Lecture notes: substitutions in a minibinder against a DUF3822 family protein

The target is a DUF3822 family protein from the bacterium Aquirufa, and the sequence used here may be only one domain of it. The binder is a minibinder of 76 residues. Every structure and every outcome below is a model's computed opinion of the interface; nothing has been measured at the bench.

Target sequence: MEPTNLAETLHLRLNAENFREQLLAHPKKDNRITSVHIEISNEYFLLIPNTFDSPTFRLGFLEKALGENALVGKEIQQQAIATEDATLIFLVPSDWKDHISAHFAYAKISYTHSLASCLLNNDQQLNLLIQGKLAFASLYQGNKLQLANVFRFESAIELAFYLQSIRDAFSLNWTLYPPLLVAESEEIADASLYQIPYVQS
Starting binder sequence: MSFFESDKPFSRGVSLKEILDVIGDIMAAGELTAEEAKAYLREAFPGLSDEEIEELVEELEEYYEEYLEEEEEEEQ

The two are predicted to dock like this:
């Protein structure tokens, strides 16, 4: 907060479980909030080459990957990933956008996706962003992106299985390059860190 | 080789196969020419040779021609 400027910028990371609670934590139509950055945390996304970043191709890719019914009542959002010459395309429910716009009526609204927050070039090191039951993962080898995905897990054992599978598939050395947990909160970070040490060799 | 040029385990990037499928659908709808398709592939996949790109687009054109023949038979 600037001492001479009362305008506020909010950063909200939203998923299906916290959407309502996150909005209600802030007064409706507060004219001091002039910018809101919404990070969407869901599994409905793809990375595509910039060459194909057009409405027709975005729709085609998402229909092929998710099925046409998944797009009903959803809007396609885009986020540039300049380091990869790529675009991250993702779905946002139309009613979410309506509620967000109405709640933050005086704010400029922007949308990003949680996978982008996970794309950190820590060579040879697995990056994890865990939110709810989703684990976003990225991996760079030779300073080139090799993995960018999300894994849904219901238990710590299931997450450990995915992490071990990644370690084996990419021949990772977790003693030398331990996984990096990119955490938004201690609760999520602590749970994930507890499971990661059990899969190290 | 770019993130999109190879089959990578556990990746949520679109694959070349998926890109070709979508290009083929748009060509079949008459919204993309073979030359435009080659241009998109050349820009997106600099690791592919011109010959490889021509072969891929020729295969897509063959599927499109077969698709049109099937539609005409169904309408008759």
């Amino acid at each position: 907060m600037e001492p001479t400027n009362l305008a506020e910028t909010l950063h909200l990371r939203l998923n299906a479980e916290n959407f309502r609670e996150q909005l209600l934590a802030h007064p409706k139509k507060d004219n001091r909030i002039t910018s809101v950055h919404i990070e969407i945390s869901n599994e409905y996304f793809l990375l595509i080459p910039n060459t194909f970043d057009s409405p027709t191709f975005r729709l085609g890719f998402l229909e092929k990957a998710l099925g046409e019914n998944a797009l009903v009542g959803k809007e396609i959002q885009q986020q540039a990933i300049a380091t990869e010459d790529a675009t991250l395309i993702f779905l946002v429910p139309s009613d979410w956008k309506d509620h967000i716009s109405a709640h933050f009526a005086y704010a400029k609204i922007s949308y990003t996706h949680s996978l982008a927050s996970c794309l950190l070039n820590n060579d040879q090191q697995l990056n994890l962003l865990i939110q709810g039951k989703l684990a976003f993962a990225s991996l760079y080898q030779g300073n080139k992106l090799q993995l960018a995905n999300v894994f849904r897990f219901e238990s710590a054992i299931e997450l450990a299985f995915y992490l071990q599978s990644i370690r084996d598939a990419f021949s990772l050395n977790w003693t030398l390059y331990p996984p990096l947990l990119v955490a938004e909160s201690e609760e999520i970070a602590d749970a994930s860190l507890y499971q990661i040490p059990y899969v190290q060799s | 080789m770019s993130f999109f040029e190879s089959d990578k385990p556990f990746s949520r990037g679109v694959s070349l196969k998926e890109i070709l499928d979508v290009i083929g659908d748009i060509m079949a709808a008459g919204e993309l020419t073979a030359e435009e398709a080659k241009a998109y592939l050349r820009e997106a996949f600099p690791g592919l040779s011109d010959e490889e790109i021509e072969e891929l687009v020729e295969e897509l054109e063959e599927y499109y021609e077969e698709y049109l023949e099937e539609e005409e038979e169904e309408e008759q």

The site on the target has two main parts. One is a set of strands, F45 to P49 and K144 to V150, with A86 close by. The other is a helix presenting T56, F57, G60, F61 and K64, next to a loop with T51 and F52. Much of this surface is greasy, with polar backbone along the strands and a positive charge at K64. In the starting binder, the loop from F3 to V14 lies along the strands, helix 1 (I19 to I26) faces the target's helix, and helix 2 (Y40 to A44) reaches T51 and F52.

Each mutant is compared with the reference, the best design so far. A mutant predicted to be better becomes the new reference; otherwise the reference stands. Try to guess each outcome from the substitution alone.

1. The I19→F substitution is predicted to reduce affinity for the target, and by a large margin. In the reference, I19 sits on helix 1 of the binder and packs against the target's P49, F52 and F61. With F19 the model no longer places the binder with confidence, so there are no new contacts to read. A likely reason is size: the phenylalanine ring is bulkier than the isoleucine it replaces in an already occupied greasy spot. The reference is unchanged.

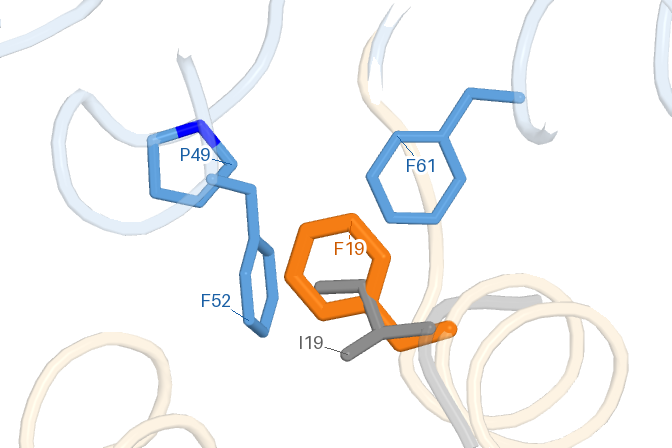
Close-up of I19→F, with the old side chain in gray, the new one in orange and target residues P49, F52 and F61 in blue. Here and below, any dashes link polar atoms that lie close in one sampled model; some don't hold up in repeat predictions, and the text doesn't count them.

2. If P9→K/Y40→E is applied to the binder, predicted binding stays about flat. P9, in the loop, packs on the target's F170; K9 merely comes near N149. Y40, on helix 2, packs on T51, F52 and F57, while E40 keeps only F57. Meanwhile the binder's F3 gains contacts with Q146, L147 and A148, which may offset the losses. The reference is unchanged.

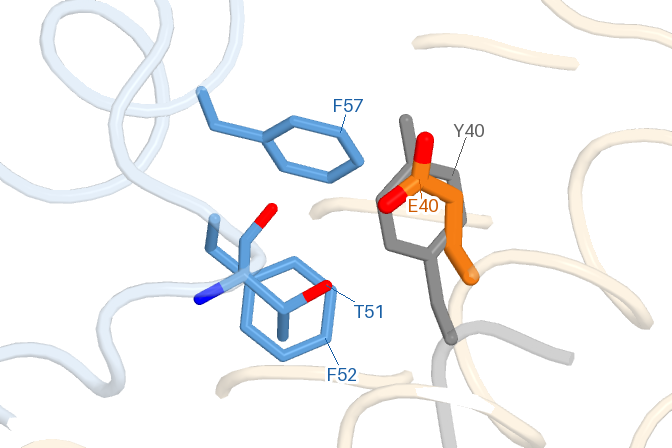
Close-up of Y40→E beside target residues T51, F52 and F57.

3. Entry — M1→D/V14→F/I19→Y/V22→Y, binder against the target: a large predicted regression from the reference. V14 packs on the target's L46, I48 and F61 and pairs backbone to backbone with L47. I19 and V22 pack around F52, F57, G60 and F61, whereas M1 has little contact. The mutant has no reliable pose, so blame cannot be divided. Three larger aromatic side chains probably crowd this surface. The reference is unchanged.

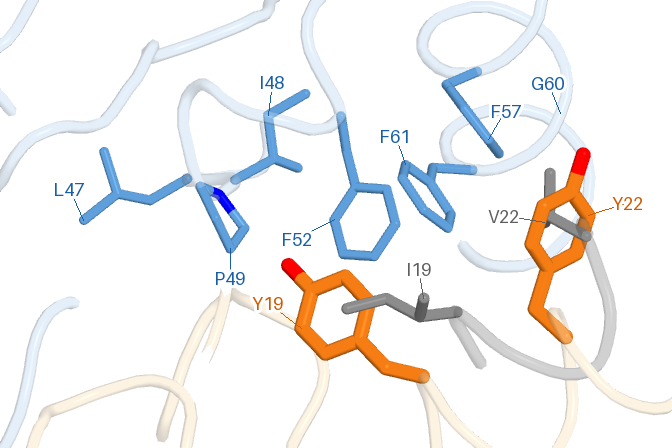
Close-up of V22→Y and I19→Y beside target residues L47, I48, P49, F52, F57, G60 and F61.

4. Engineered into the reference, the R12→F/V22→N/I23→L/A44→L mutation is predicted to loosen binding to the target greatly. R12 does several jobs: its side chain hydrogen-bonds to the backbone of the target's E43 and to N149, and its backbone pairs with L47 and A148. V22 and I23 pack on F57, and A44 fits against T51 and F52. Again the model finds no dependable pose. Phenylalanine cannot replace arginine's polar bonds, which may contribute, but the four changes are not separated. The reference is unchanged.

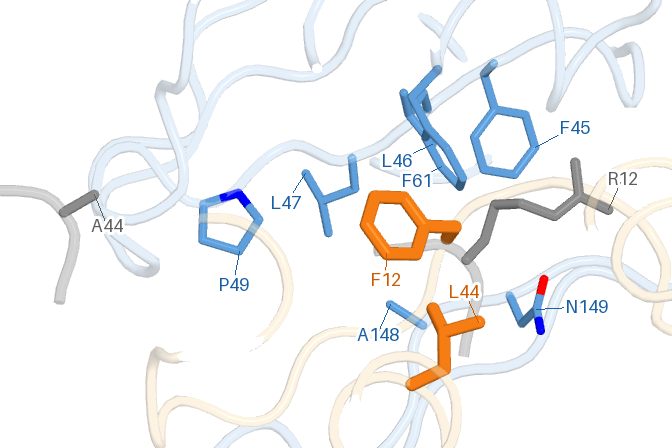
Close-up of R12→F and A44→L beside target residues F45, L46, L47, P49, F61, A148 and N149.

5. The R12→I/D21→Y/D25→P/E43→D substitution is predicted to reduce affinity for the target, again by a large margin. Besides R12's bonds, the reference has a salt bridge from the binder's D25 to the target's K64, and E43 of the binder packs on T51. D21 only comes close to K64. The mutant's pose is not trusted, so its contacts are unknown. Proline is a poor fit within a helix and carries no charge for K64, a plausible part of the loss. The reference is unchanged.

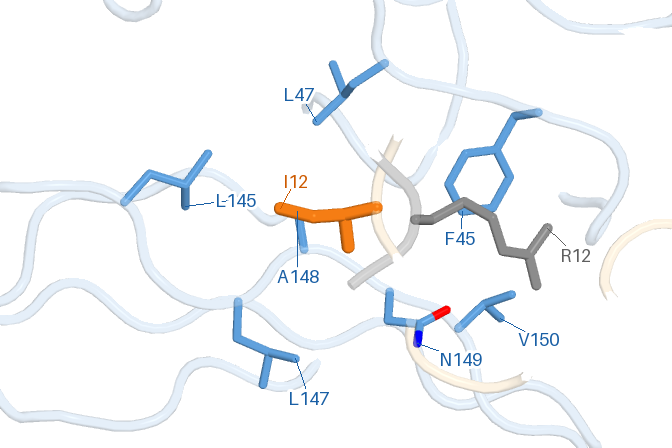
Close-up of R12→I, with the variant laid onto the earlier design's pose, beside target residues F45, L47, L145, L147, A148, N149 and V150.

6. If F4→W is applied to the binder, predicted binding goes up. Both side chains pack on the same target residues, L47, I48, P49 and A86, so the list of contacts does not explain the gain by itself. Tryptophan's larger aromatic surface may cover this greasy patch better. Nearby, the binder's F3 adds Q146 and L147, and K8 moves from Q146 to F170. W4 is carried forward in the new reference.

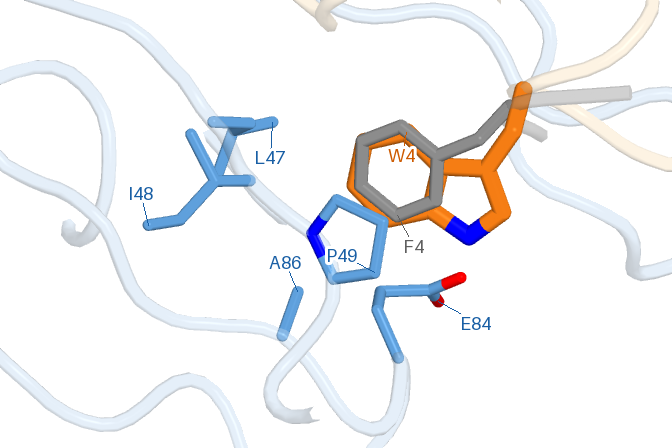
Close-up of F4→W beside target residues L47, I48, P49, E84 and A86.

7. Entry — W4→Y/K8→M/R12→Y/V14→F, binder against the target: a predicted regression from the reference. The binder shifts on the target. Y12 now packs on L47, P49, E84, A86 and L145, and its side chain hydrogen-bonds to the backbone of E84. In exchange, R12's bonds to E43 and N149 disappear, as does the backbone pairing of positions 12 and 14. Y4 has only slight contact, and M8 has none that lasts. The new contacts probably do not repay the lost polar ones. The reference still carries W4 alone.

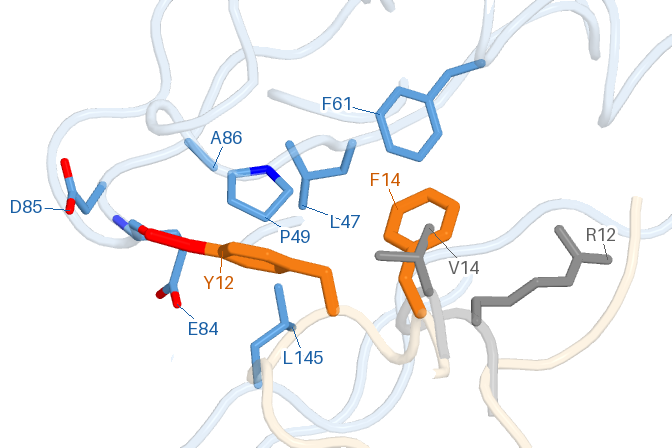
Close-up of R12→Y and V14→F, with the old binder laid onto the new pose, beside target residues L47, P49, F61, E84, D85, A86 and L145.

8. Engineered into the reference, the F3→A/P9→E/I19→K/I26→L mutation is predicted to loosen binding to the target greatly. F3 packs on L47 and on L145 through A148; A3 keeps packing only on Q146, plus a backbone bond to L145. K19 holds F52 and F61 but loses P49. E9 gains a backbone bond to N149, and L26 packs where I26 did, on T56 and F57. A charged lysine among greasy residues, and less greasy surface at position 3, may both hurt. The reference is unchanged.

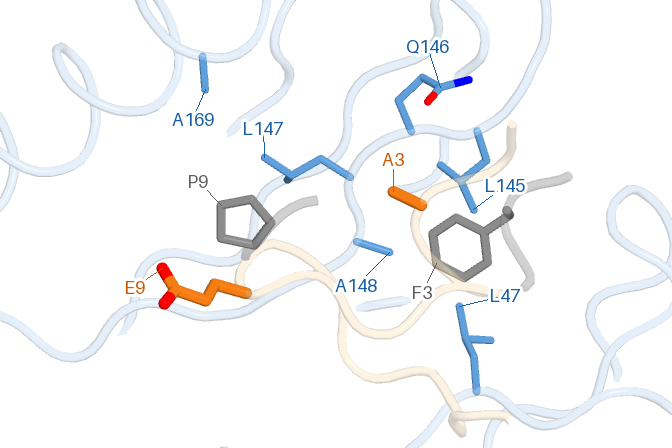
Close-up of F3→A and P9→E beside target residues L47, L145, Q146, L147, A148 and A169.

9. The Y40→K substitution is predicted to be roughly neutral with respect to affinity for the target. K40 still packs on T51, F52 and F57, and its side chain adds a hydrogen bond to the backbone of T51. The new bond may simply make up for the lost aromatic ring. The reference is unchanged.

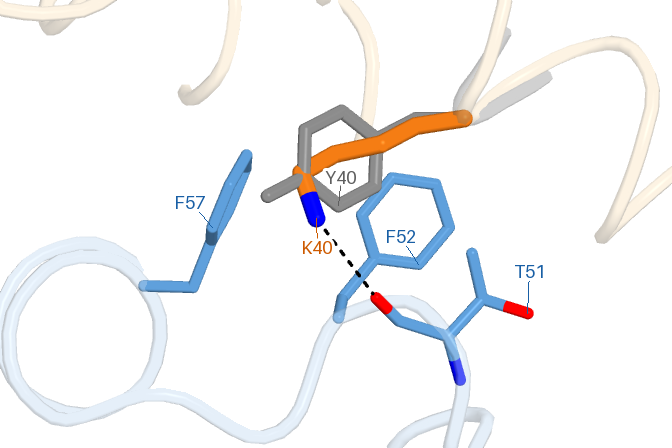
Close-up of Y40→K beside target residues T51, F52 and F57.

10. If K8→Y/G13→V/E18→L/Y40→K is applied to the binder, predicted binding goes up. Y8 packs on L147 as well as F170, V13 packs on L47, and L18 packs on F61 and K64, where E18 had only slight contact. K40 was about neutral alone, so the gain more likely involves the other three, whose shares are unknown. Added nonpolar surface suits this greasy site. All four substitutions join W4 in the new reference.

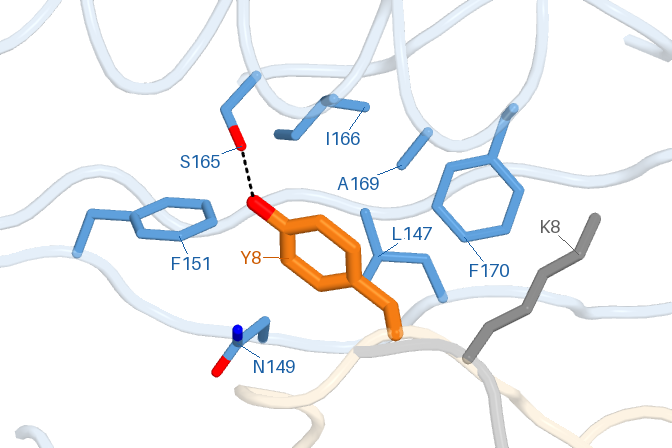
Close-up of K8→Y beside target residues L147, N149, F151, S165, I166, A169 and F170.

11. Entry — S11→T/I23→M, binder against the target: predicted to show little change from the reference. T11's side chain hydrogen-bonds to the backbone of A148, and M23 packs on F52 and F57 just as I23 does. The binder's D21 also forms a salt bridge with K64, while F3 loses E84 and V14 loses L46. These gains and losses may cancel. The reference is unchanged.

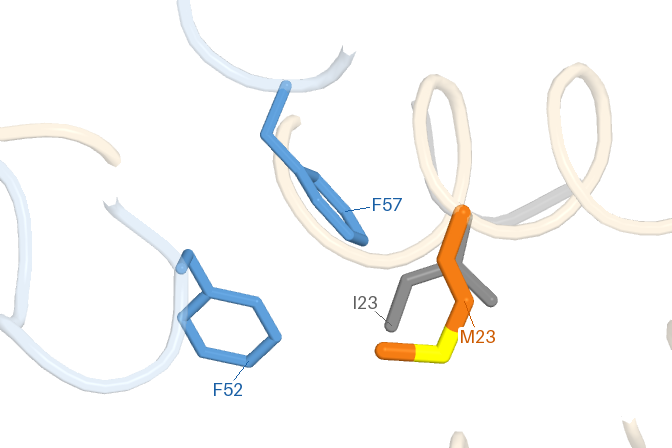
Close-up of I23→M beside target residues F52 and F57.

12. Engineered into the reference, the W4→F/L18→E mutation is predicted to preserve binding to the target, more or less. F4 keeps I48 and P49 but gives up L47 and A86. E18 drops the packing on K64 and only approaches F61. Fewer contacts with no clear penalty is a result the contacts do not explain. The reference is unchanged.

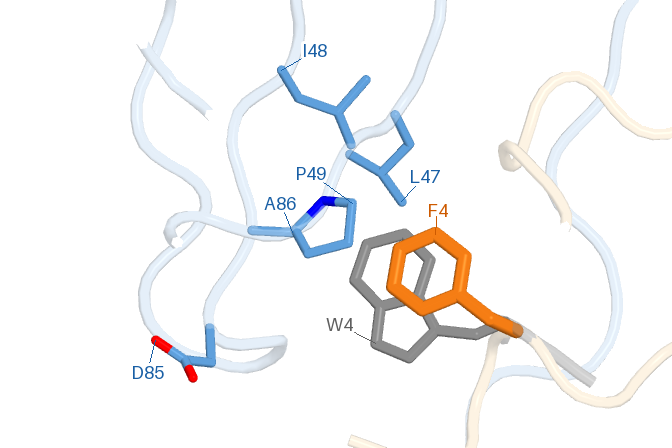
Close-up of W4→F beside target residues L47, I48, P49, D85 and A86.

13. The F10→Y substitution is predicted to be about neutral with respect to affinity for the target. The contact here is a hydrogen bond from the binder's backbone to N149, and it is the same in both. As the side chain is not making that bond, the added hydroxyl plausibly matters little. The reference is unchanged.

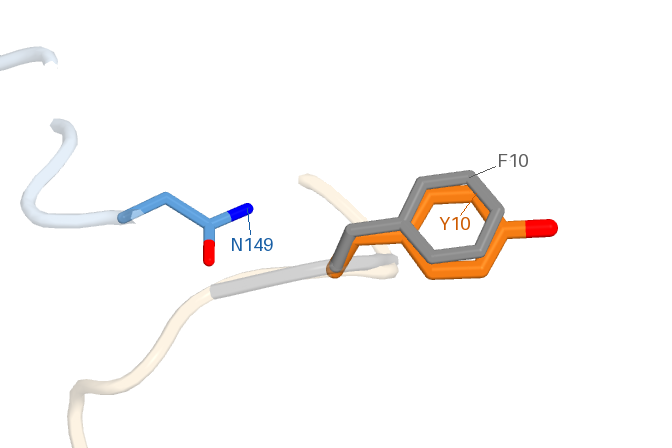
Close-up of F10→Y beside target residue N149.

14. If F3→P/S11→G is applied to the binder, predicted binding goes up. P3 still packs on L145 but leaves E84, and G11 stays as loosely placed near A148 and N149 as S11 was. Elsewhere, R12's side chain adds a bond to the backbone of F45, L32 packs on F57, and W4 loses L47. Proline and glycine change how freely a loop can bend, which may help, but the pair is not separated. P3 and G11 are carried forward.

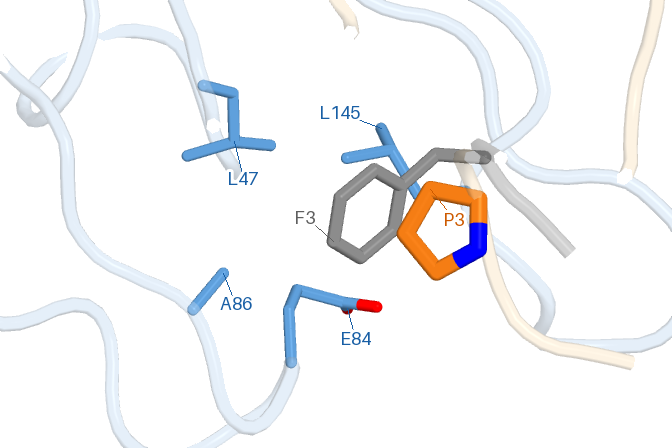
Close-up of F3→P beside target residues L47, E84, A86 and L145.

15. Entry — I26→F, binder against the target: a predicted regression from the reference. F26 packs on T56 and F57, exactly as I26 does. Its neighbors on the binder suffer instead: V22 loses G60, I23 loses F57 and A44 loses F52. The larger ring probably pushes the helices slightly out of place. The reference is unchanged.

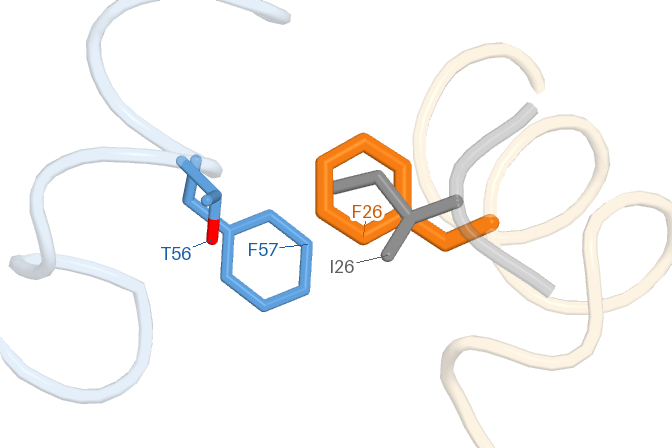
Close-up of I26→F beside target residues T56 and F57.

The best design overall is therefore the F3→P/S11→G mutant, which also carries W4, Y8, V13, L18 and K40. It is predicted to be far better than the starting binder, with a confidently modelled interface.

Final binder sequence: MSPWESDYPFGRVVSLKLILDVIGDIMAAGELTAEEAKAKLREAFPGLSDEEIEELVEELEEYYEEYLEEEEEEEQ

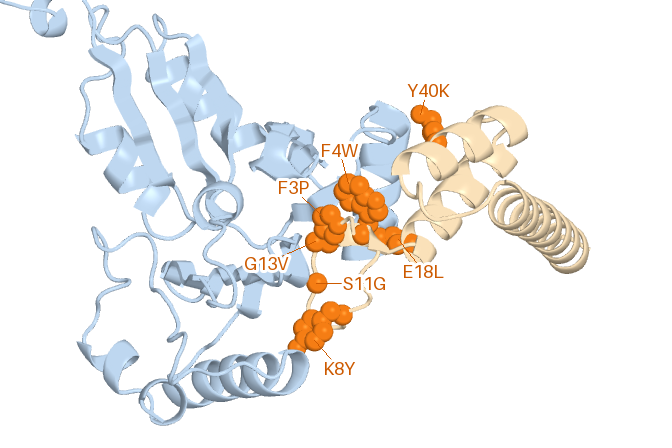
The whole final complex, with the target in pale blue, the binder in pale orange and the side chains that differ from the start as orange spheres.

What does this target want from a binder? The predictions favor compact, greasy side chains on helix 1, facing F52, F57 and F61. Isoleucine at 19 is the clearest case: phenylalanine alone costs a lot, and tyrosine and lysine appear only in losing groups. Isoleucine at 26 is also preferred to phenylalanine. Position 23 seems to accept methionine.

Along the strands, the predictions favor keeping R12, whose side chain and backbone both bond to the target; each replacement came in a losing group, so its own weight is unproven. The same caution covers V14, which phenylalanine never replaced successfully. Tryptophan at 4 helps when tested alone, yet a later return to phenylalanine alongside L18→E costs little, so the preference is modest. Y8, V13 and L18 arrived in one successful group, and P3 and G11 in another, so their separate merits remain open.

D25 offers a negative charge to K64 and is worth keeping. Position 40 is tolerant, and position 10 takes phenylalanine or tyrosine. What to avoid, on these predictions, is extra bulk at 19 and 26, and, with less certainty, a charge at 19, proline at 25 or the loss of arginine at 12.